# Refining a minibinder against a BolA family protein

The binder covers a surface made of a helix, a neighboring stretch of β-sheet and the loops around them. The target is a BolA family transcriptional regulator from a Planctomycetota bacterium, and the binder is a 69-residue miniprotein.

Target sequence: MMTPQEIDDRVKGVLPDAEVDVVDTRGDAQHWRVVVQSATFEGMSLIEQHKLVMSSLGDEIGKRMHAVEIKTIVRAG

Starting binder: RPLTRAERAVRRIFRAILDYLRRNGMPDAAEDVAFAYENSIEAGAPPGDQLELLLFYLRVYVEAHRRAQ

A model of the two together, with the target as the first chain:
Amino acid sequence: MMTPQEIDDRVKGVLPDAEVDVVDTRGDAQHWRVVVQSATFEGMSLIEQHKLVMSSLGDEIGKRMHAVEIKTIVRAG
Amino acid sequence: RPLTRAERAVRRIFRAILDYLRRNGMPDAAEDVAFAYENSIEAGAPPGDQLELLLFYLRVYVEAHRRAQ
């Protein structure tokens, strides 16, 4: 099953500077909320930010995770 | 503040996507799409980016649904 640590590790794999908050919203290891704060997002459109985060997780949707809510926050330096 | 015509058009598409996902056995995906859309509004994203985000998540969840079948 997916764990909060694995999700954190995956997101930081594409965004090494990120602060990542991971919540298992239903306690079932299938429904997640991931809030990602990063200075790397600066100058990126919202869709580019979401695509970058989903590049780390998307292959598990429909497999080890059912759904993931993503919020991105631009961290000013 | 009232939505522009473009923003209202995207909202109509958003509602259609939610209806589609709910009718086709993907109500959790509908919740995730709604979360992404509401955050895009909160972030002040232009309507083109709002639409791109909706279409991106629709594709993600439809493809995931097919893999899970």

At the outset, the binder's helix 3 lays L53, F56 and Y57 against the target helix bearing I47, H50, K51 and M54. Binder helix 2 runs along the target strand from V68 to K71, with D28 and E31 reaching target R26.

Every structure and binding effect described here comes from computation, not experiment. Each candidate is compared with the baseline, the best design up to that point. Mutations always refer to the binder.

## 1. F35T and E42W

With F35T and E42W together, predicted affinity falls. Both sit in helix 2. The ring of F35 lies across target E69, I70 and K71, whereas the small threonine reaches only E69. E42 forms a salt bridge with target K71, and tryptophan finds no lasting partner. Either loss could explain the result, and the baseline stays.

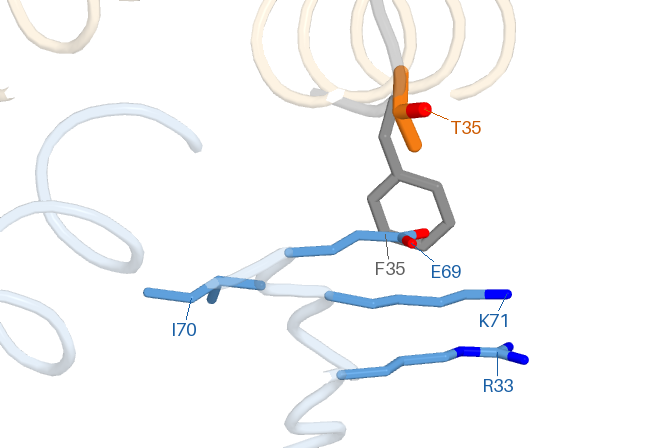
F35T near target R33, E69, I70 and K71, with the old side chain in gray, the new one in orange and target residues in blue. The close-ups each come from a single predicted structure, whose polar contacts are dashed; the text goes by what most predictions agree on, which may be fewer bonds.

## 2. A45G and F56E

The candidate carrying A45G and F56E comes out far behind in the prediction. Loop residue A45 only grazes target L46, a contact that glycine gives up. In helix 3, F56 rests against target I47, K51 and M54, while glutamate keeps only K51. Putting a charge on this largely nonpolar patch is the likelier cause, although the pair does not isolate it.

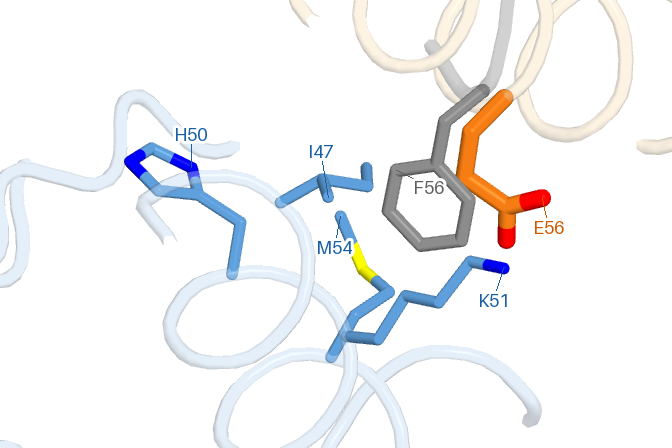
F56E beside target I47, H50, K51 and M54.

## 3. F56W

F56W is inferior by the score. Tryptophan retains the contacts with target I47, K51 and M54 and adds H50, but binder V60 loses its contact with M54. The larger ring may crowd the site and disturb its neighbors. Touching more of the target does not guarantee a better fit, and F56 stays.

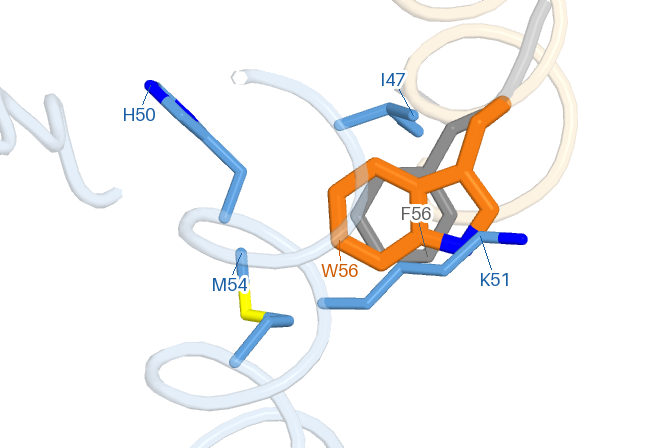
F56W with target I47, H50, K51 and M54.

## 4. E52A and R67D

E52A with R67D leaves predicted affinity about level. Alanine at 52 still meets target I47, as glutamate does. Near the end of helix 3, R67 hydrogen-bonds to the backbone of target G58 and I61; aspartate makes no stable contact, while binder V60 settles against I61. The arginine's bonds seem to add little, or their loss is offset. Neither mutation is kept.

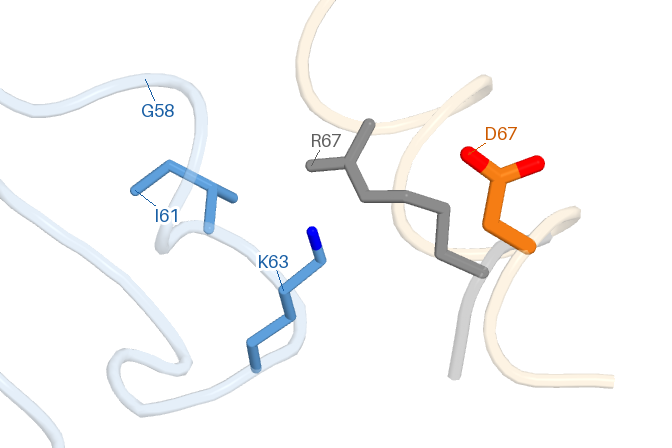
R67D near target G58, I61 and K63.

## 5. D28E and Y57M

Predicted affinity drops sharply with D28E and Y57M. The longer glutamate preserves the salt bridge to target R26 and the hydrogen bond to H66, but loses the one to H31. In helix 3, Y57 hydrogen-bonds to target H50 and leans on H50 and M54, whereas methionine merely brushes M54. The change at 57 removes more, though both may contribute.

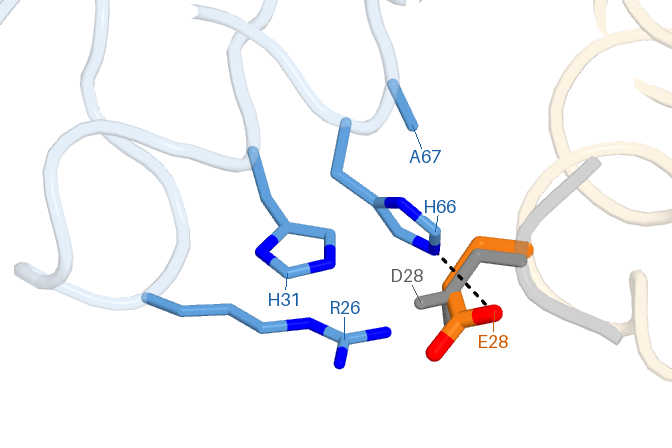
D28E among target R26, H31, H66 and A67.

## 6. F56V

F56V is markedly inferior by the score. Valine hardly reaches target K51 and leaves I47 and M54 altogether. Binder V60 also loses M54, and R67 its bond to target G58. New contacts, from binder D49 to target I47 and from E52 to K51, do not compensate. Being hydrophobic is evidently not enough: this position appears to need the reach and flat face of phenylalanine.

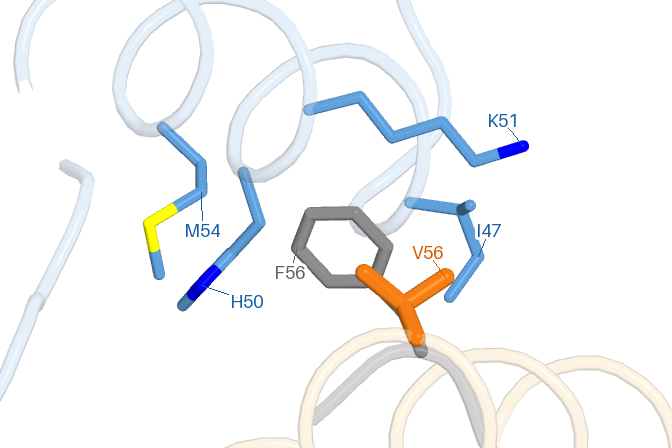
F56V facing target I47, H50, K51 and M54.

## 7. L53F

L53F comes out behind in the prediction. In helix 3, leucine touches target I47 and H50; phenylalanine adds L46, and binder R67 picks up target K63. Over in helix 2, however, D32 loses its hydrogen bond to the backbone of target V68, and F35 loses I70. The extra bulk may shift the binder away from the strand, so leucine remains.

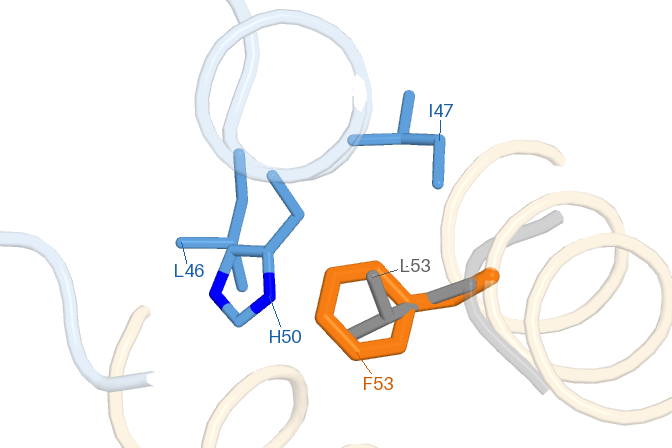
L53F next to target L46, I47 and H50.

## 8. R67K

R67K makes no appreciable difference by the score. Lysine keeps the positive charge but not the hydrogen bonds to the backbone of target G58 and I61, and binder V60 again moves against I61. Together with candidate 4, this suggests that position 67 tolerates change. The baseline keeps its arginine.

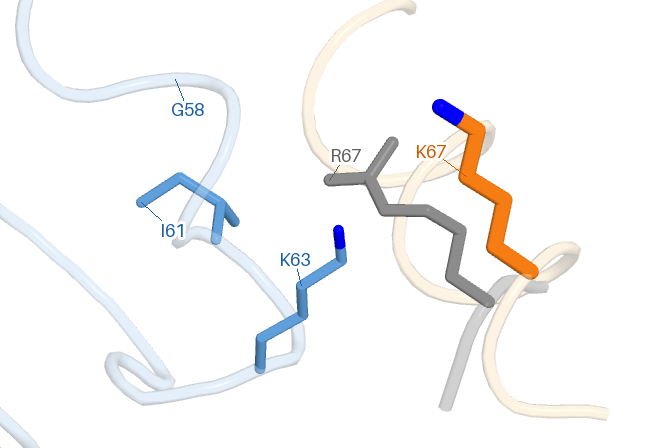
R67K near target G58, I61 and K63.

## 9. D28Y and F56E

Combining D28Y with F56E sends predicted affinity steeply down. Tyrosine lies against target R26 and H31, but lacks the aspartate's salt bridge to R26 and hydrogen bonds to H31 and H66. Glutamate at 56 touches target I47 and K51 but not M54, and binder E52 loses I47. Both helices give up plausible anchors, so the cost cannot be assigned to one.

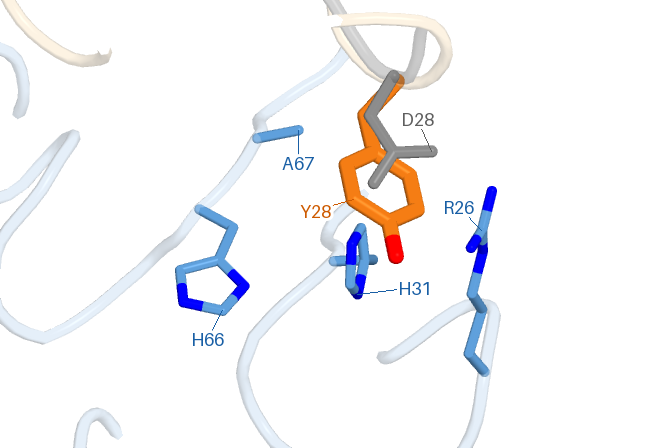
D28Y among target R26, H31, H66 and A67.

## 10. N39H

With N39H, predicted affinity rises. In helix 2, asparagine touches only target K71. Histidine fits against target H50, K71 and T72, hydrogen-bonding to H50 and to the backbone of T72. Its flat, polar ring seems well suited to spanning the target's helix and strand. Binder R67 loses its bond to target G58, apparently an affordable price. N39H enters the baseline.

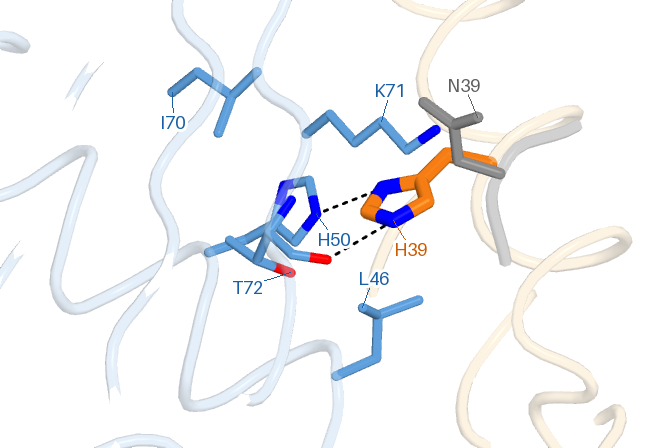
N39H with target L46, H50, I70, K71 and T72.

## 11. H39D

H39D is inferior to the new baseline by the score. Aspartate still hydrogen-bonds to target H50 and gains a salt bridge with K71, but the ring's packing and the bond to the T72 backbone disappear. Filling this space seems to matter more than pairing with the lysine's charge, and H39 stays.

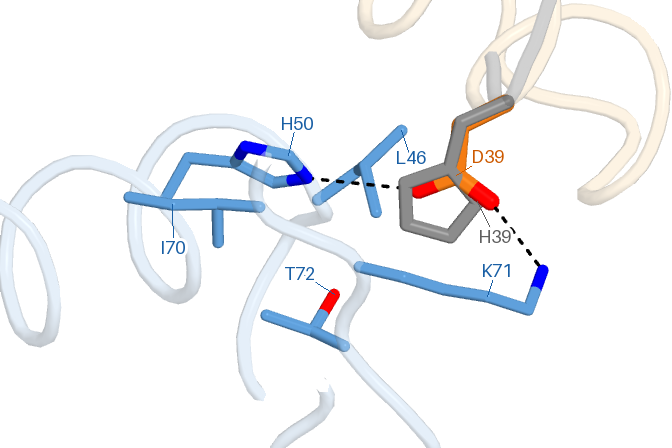
H39D with target L46, H50, I70, K71 and T72.

## 12. S40N

S40N finishes well behind in the prediction. This helix 2 serine just skims target L46. Asparagine presses more fully against it, while the adjacent binder H39 loses its packing with target H50. A larger polar group beside a leucine may be poorly accommodated and may nudge H39, though these modest changes do not fully explain so large a drop.

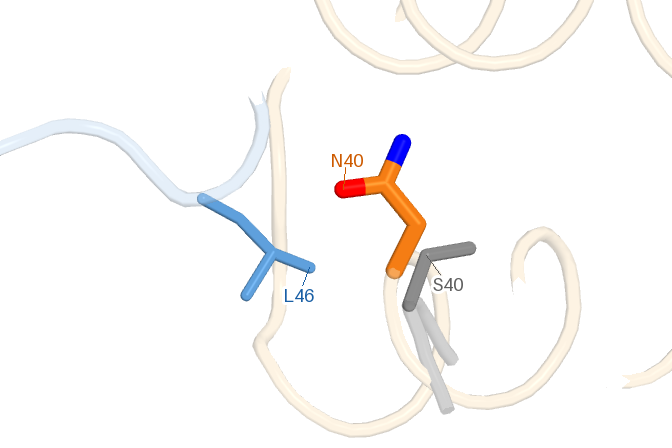
S40N beside target L46.

## 13. Y57T

Predicted affinity falls with Y57T. Threonine has a hydroxyl too, but on a side chain apparently too short to use it here. The hydrogen bond to target H50 and the packing with H50 and M54 vanish, with nothing lasting in their place. The baseline keeps tyrosine.

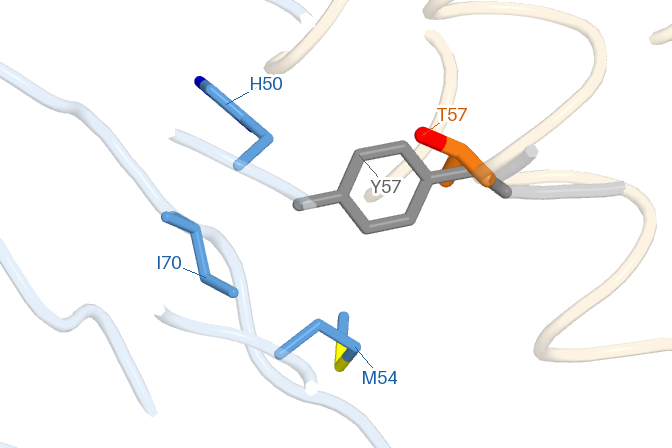
Y57T near target H50, M54 and I70.

## 14. V60I

V60I is superior by the score. In the current baseline, this helix 3 valine makes only glancing contact with target M54 and I61. Isoleucine, one carbon larger, nestles against I61 in the target's loop. It probably closes a small nonpolar gap, and the mutation is carried forward alongside N39H.

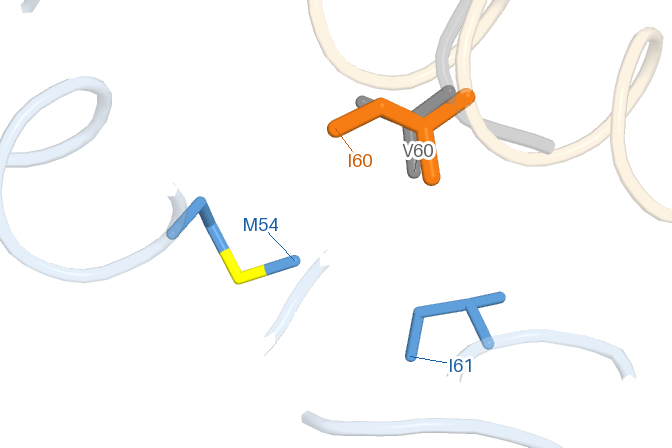
V60I with target M54 and I61.

## 15. Y57F

Y57F brings a large fall in predicted affinity. The ring still meets target H50, but without the hydroxyl it cannot hydrogen-bond there, and it also loses M54. Binder H39 loses both its bond and its packing with H50, suggesting that Y57 helps organize this cluster. Every replacement tried at 57 lacks the H50 bond, and the disruption of H39 may be why this one is so costly.

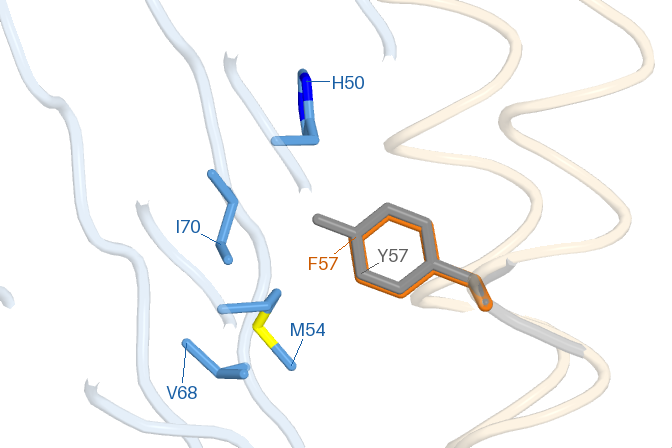
Y57F near target H50, M54, V68 and I70.

## 16. D49F and L53N

The pair D49F and L53N is far inferior by the score. In the baseline, helix 3 residue D49 lightly touches target S45 and L46, while L53 sits against target L46, I47 and H50. The mutant's placement on the target is too uncertain for its contacts to be read. Replacing a well-packed leucine with a polar residue could be responsible, as could the added bulk at 49.

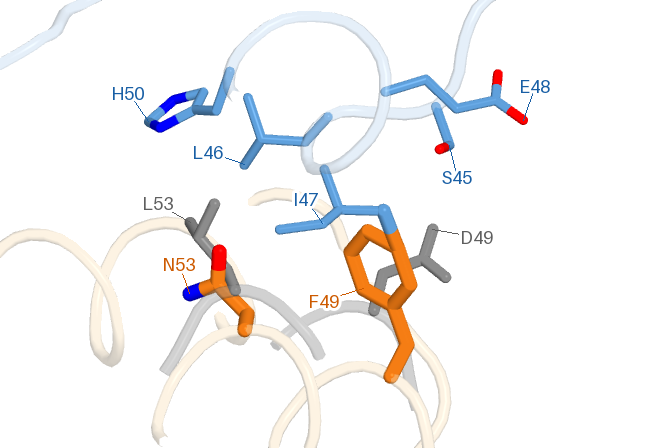
L53N and D49F near target S45, L46, I47, E48 and H50.

## 17. D32A and D49I

D32A with D49I comes out ahead in the prediction. In helix 2, D32 hydrogen-bonds to the backbone of target V68 but lies close to the like-charged E69. Alanine gives up the bond and removes that repulsion, only lightly touching target A67, V68 and E69. Isoleucine at 49 replaces a marginal aspartate contact with nonpolar packing against target L46 and I47, although binder L53 loses L46. Either mutation could supply the gain, and both are kept.

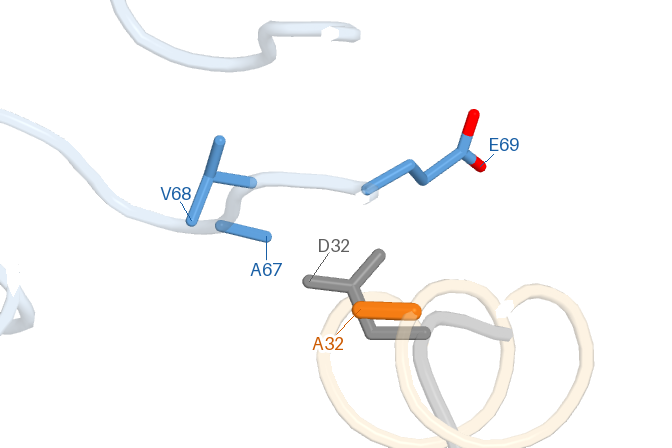
D32A beside target A67, V68 and E69.

## The resulting design

The best design is candidate 17, which carries D32A, N39H, D49I and V60I. Its predicted affinity is far above that of the starting binder, and its interface is modelled with confidence.

Final binder: RPLTRAERAVRRIFRAILDYLRRNGMPDAAEAVAFAYEHSIEAGAPPGIQLELLLFYLRIYVEAHRRAQ

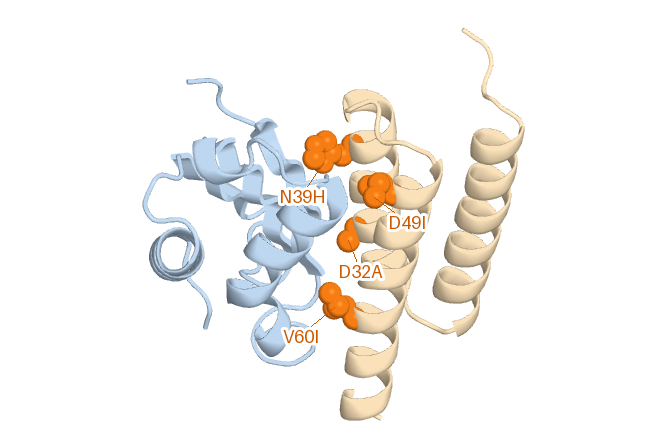
The final complex, with the target in pale blue, the binder in pale orange and side chains that differ from the start as orange spheres.

## What this target wants from a binder

Along the target's helix, the predictions favor nonpolar side chains of well-matched size. Binder F56 covers target I47, K51 and M54, and both a larger ring and a smaller branched residue fare worse. Leucine is preferred to phenylalanine at 53. Isoleucine at 60 improves the modelled fit against target I61, and isoleucine at 49 covers target L46 and I47, though its benefit is seen only together with D32A.

Around target H50, the predictions favor rings that also hydrogen-bond: tyrosine at binder position 57 and histidine at 39, the latter reaching across to target T72. Serine is preferred to asparagine at neighboring position 40.

On the sheet side, the best design retains F35 over the target strand and the acidic D28 and E31 against target R26. It also keeps Y61, bonded to the backbone of target V68. None of these is tested alone. Small, neutral alanine is accepted at 32, next to target E69, while position 67 appears forgiving.

The changes to avoid, by these predictions, are shrinking or charging position 56, removing the hydroxyl or ring at 57, trading the ring at 39 for a salt bridge, and adding bulk that appears to displace established contacts.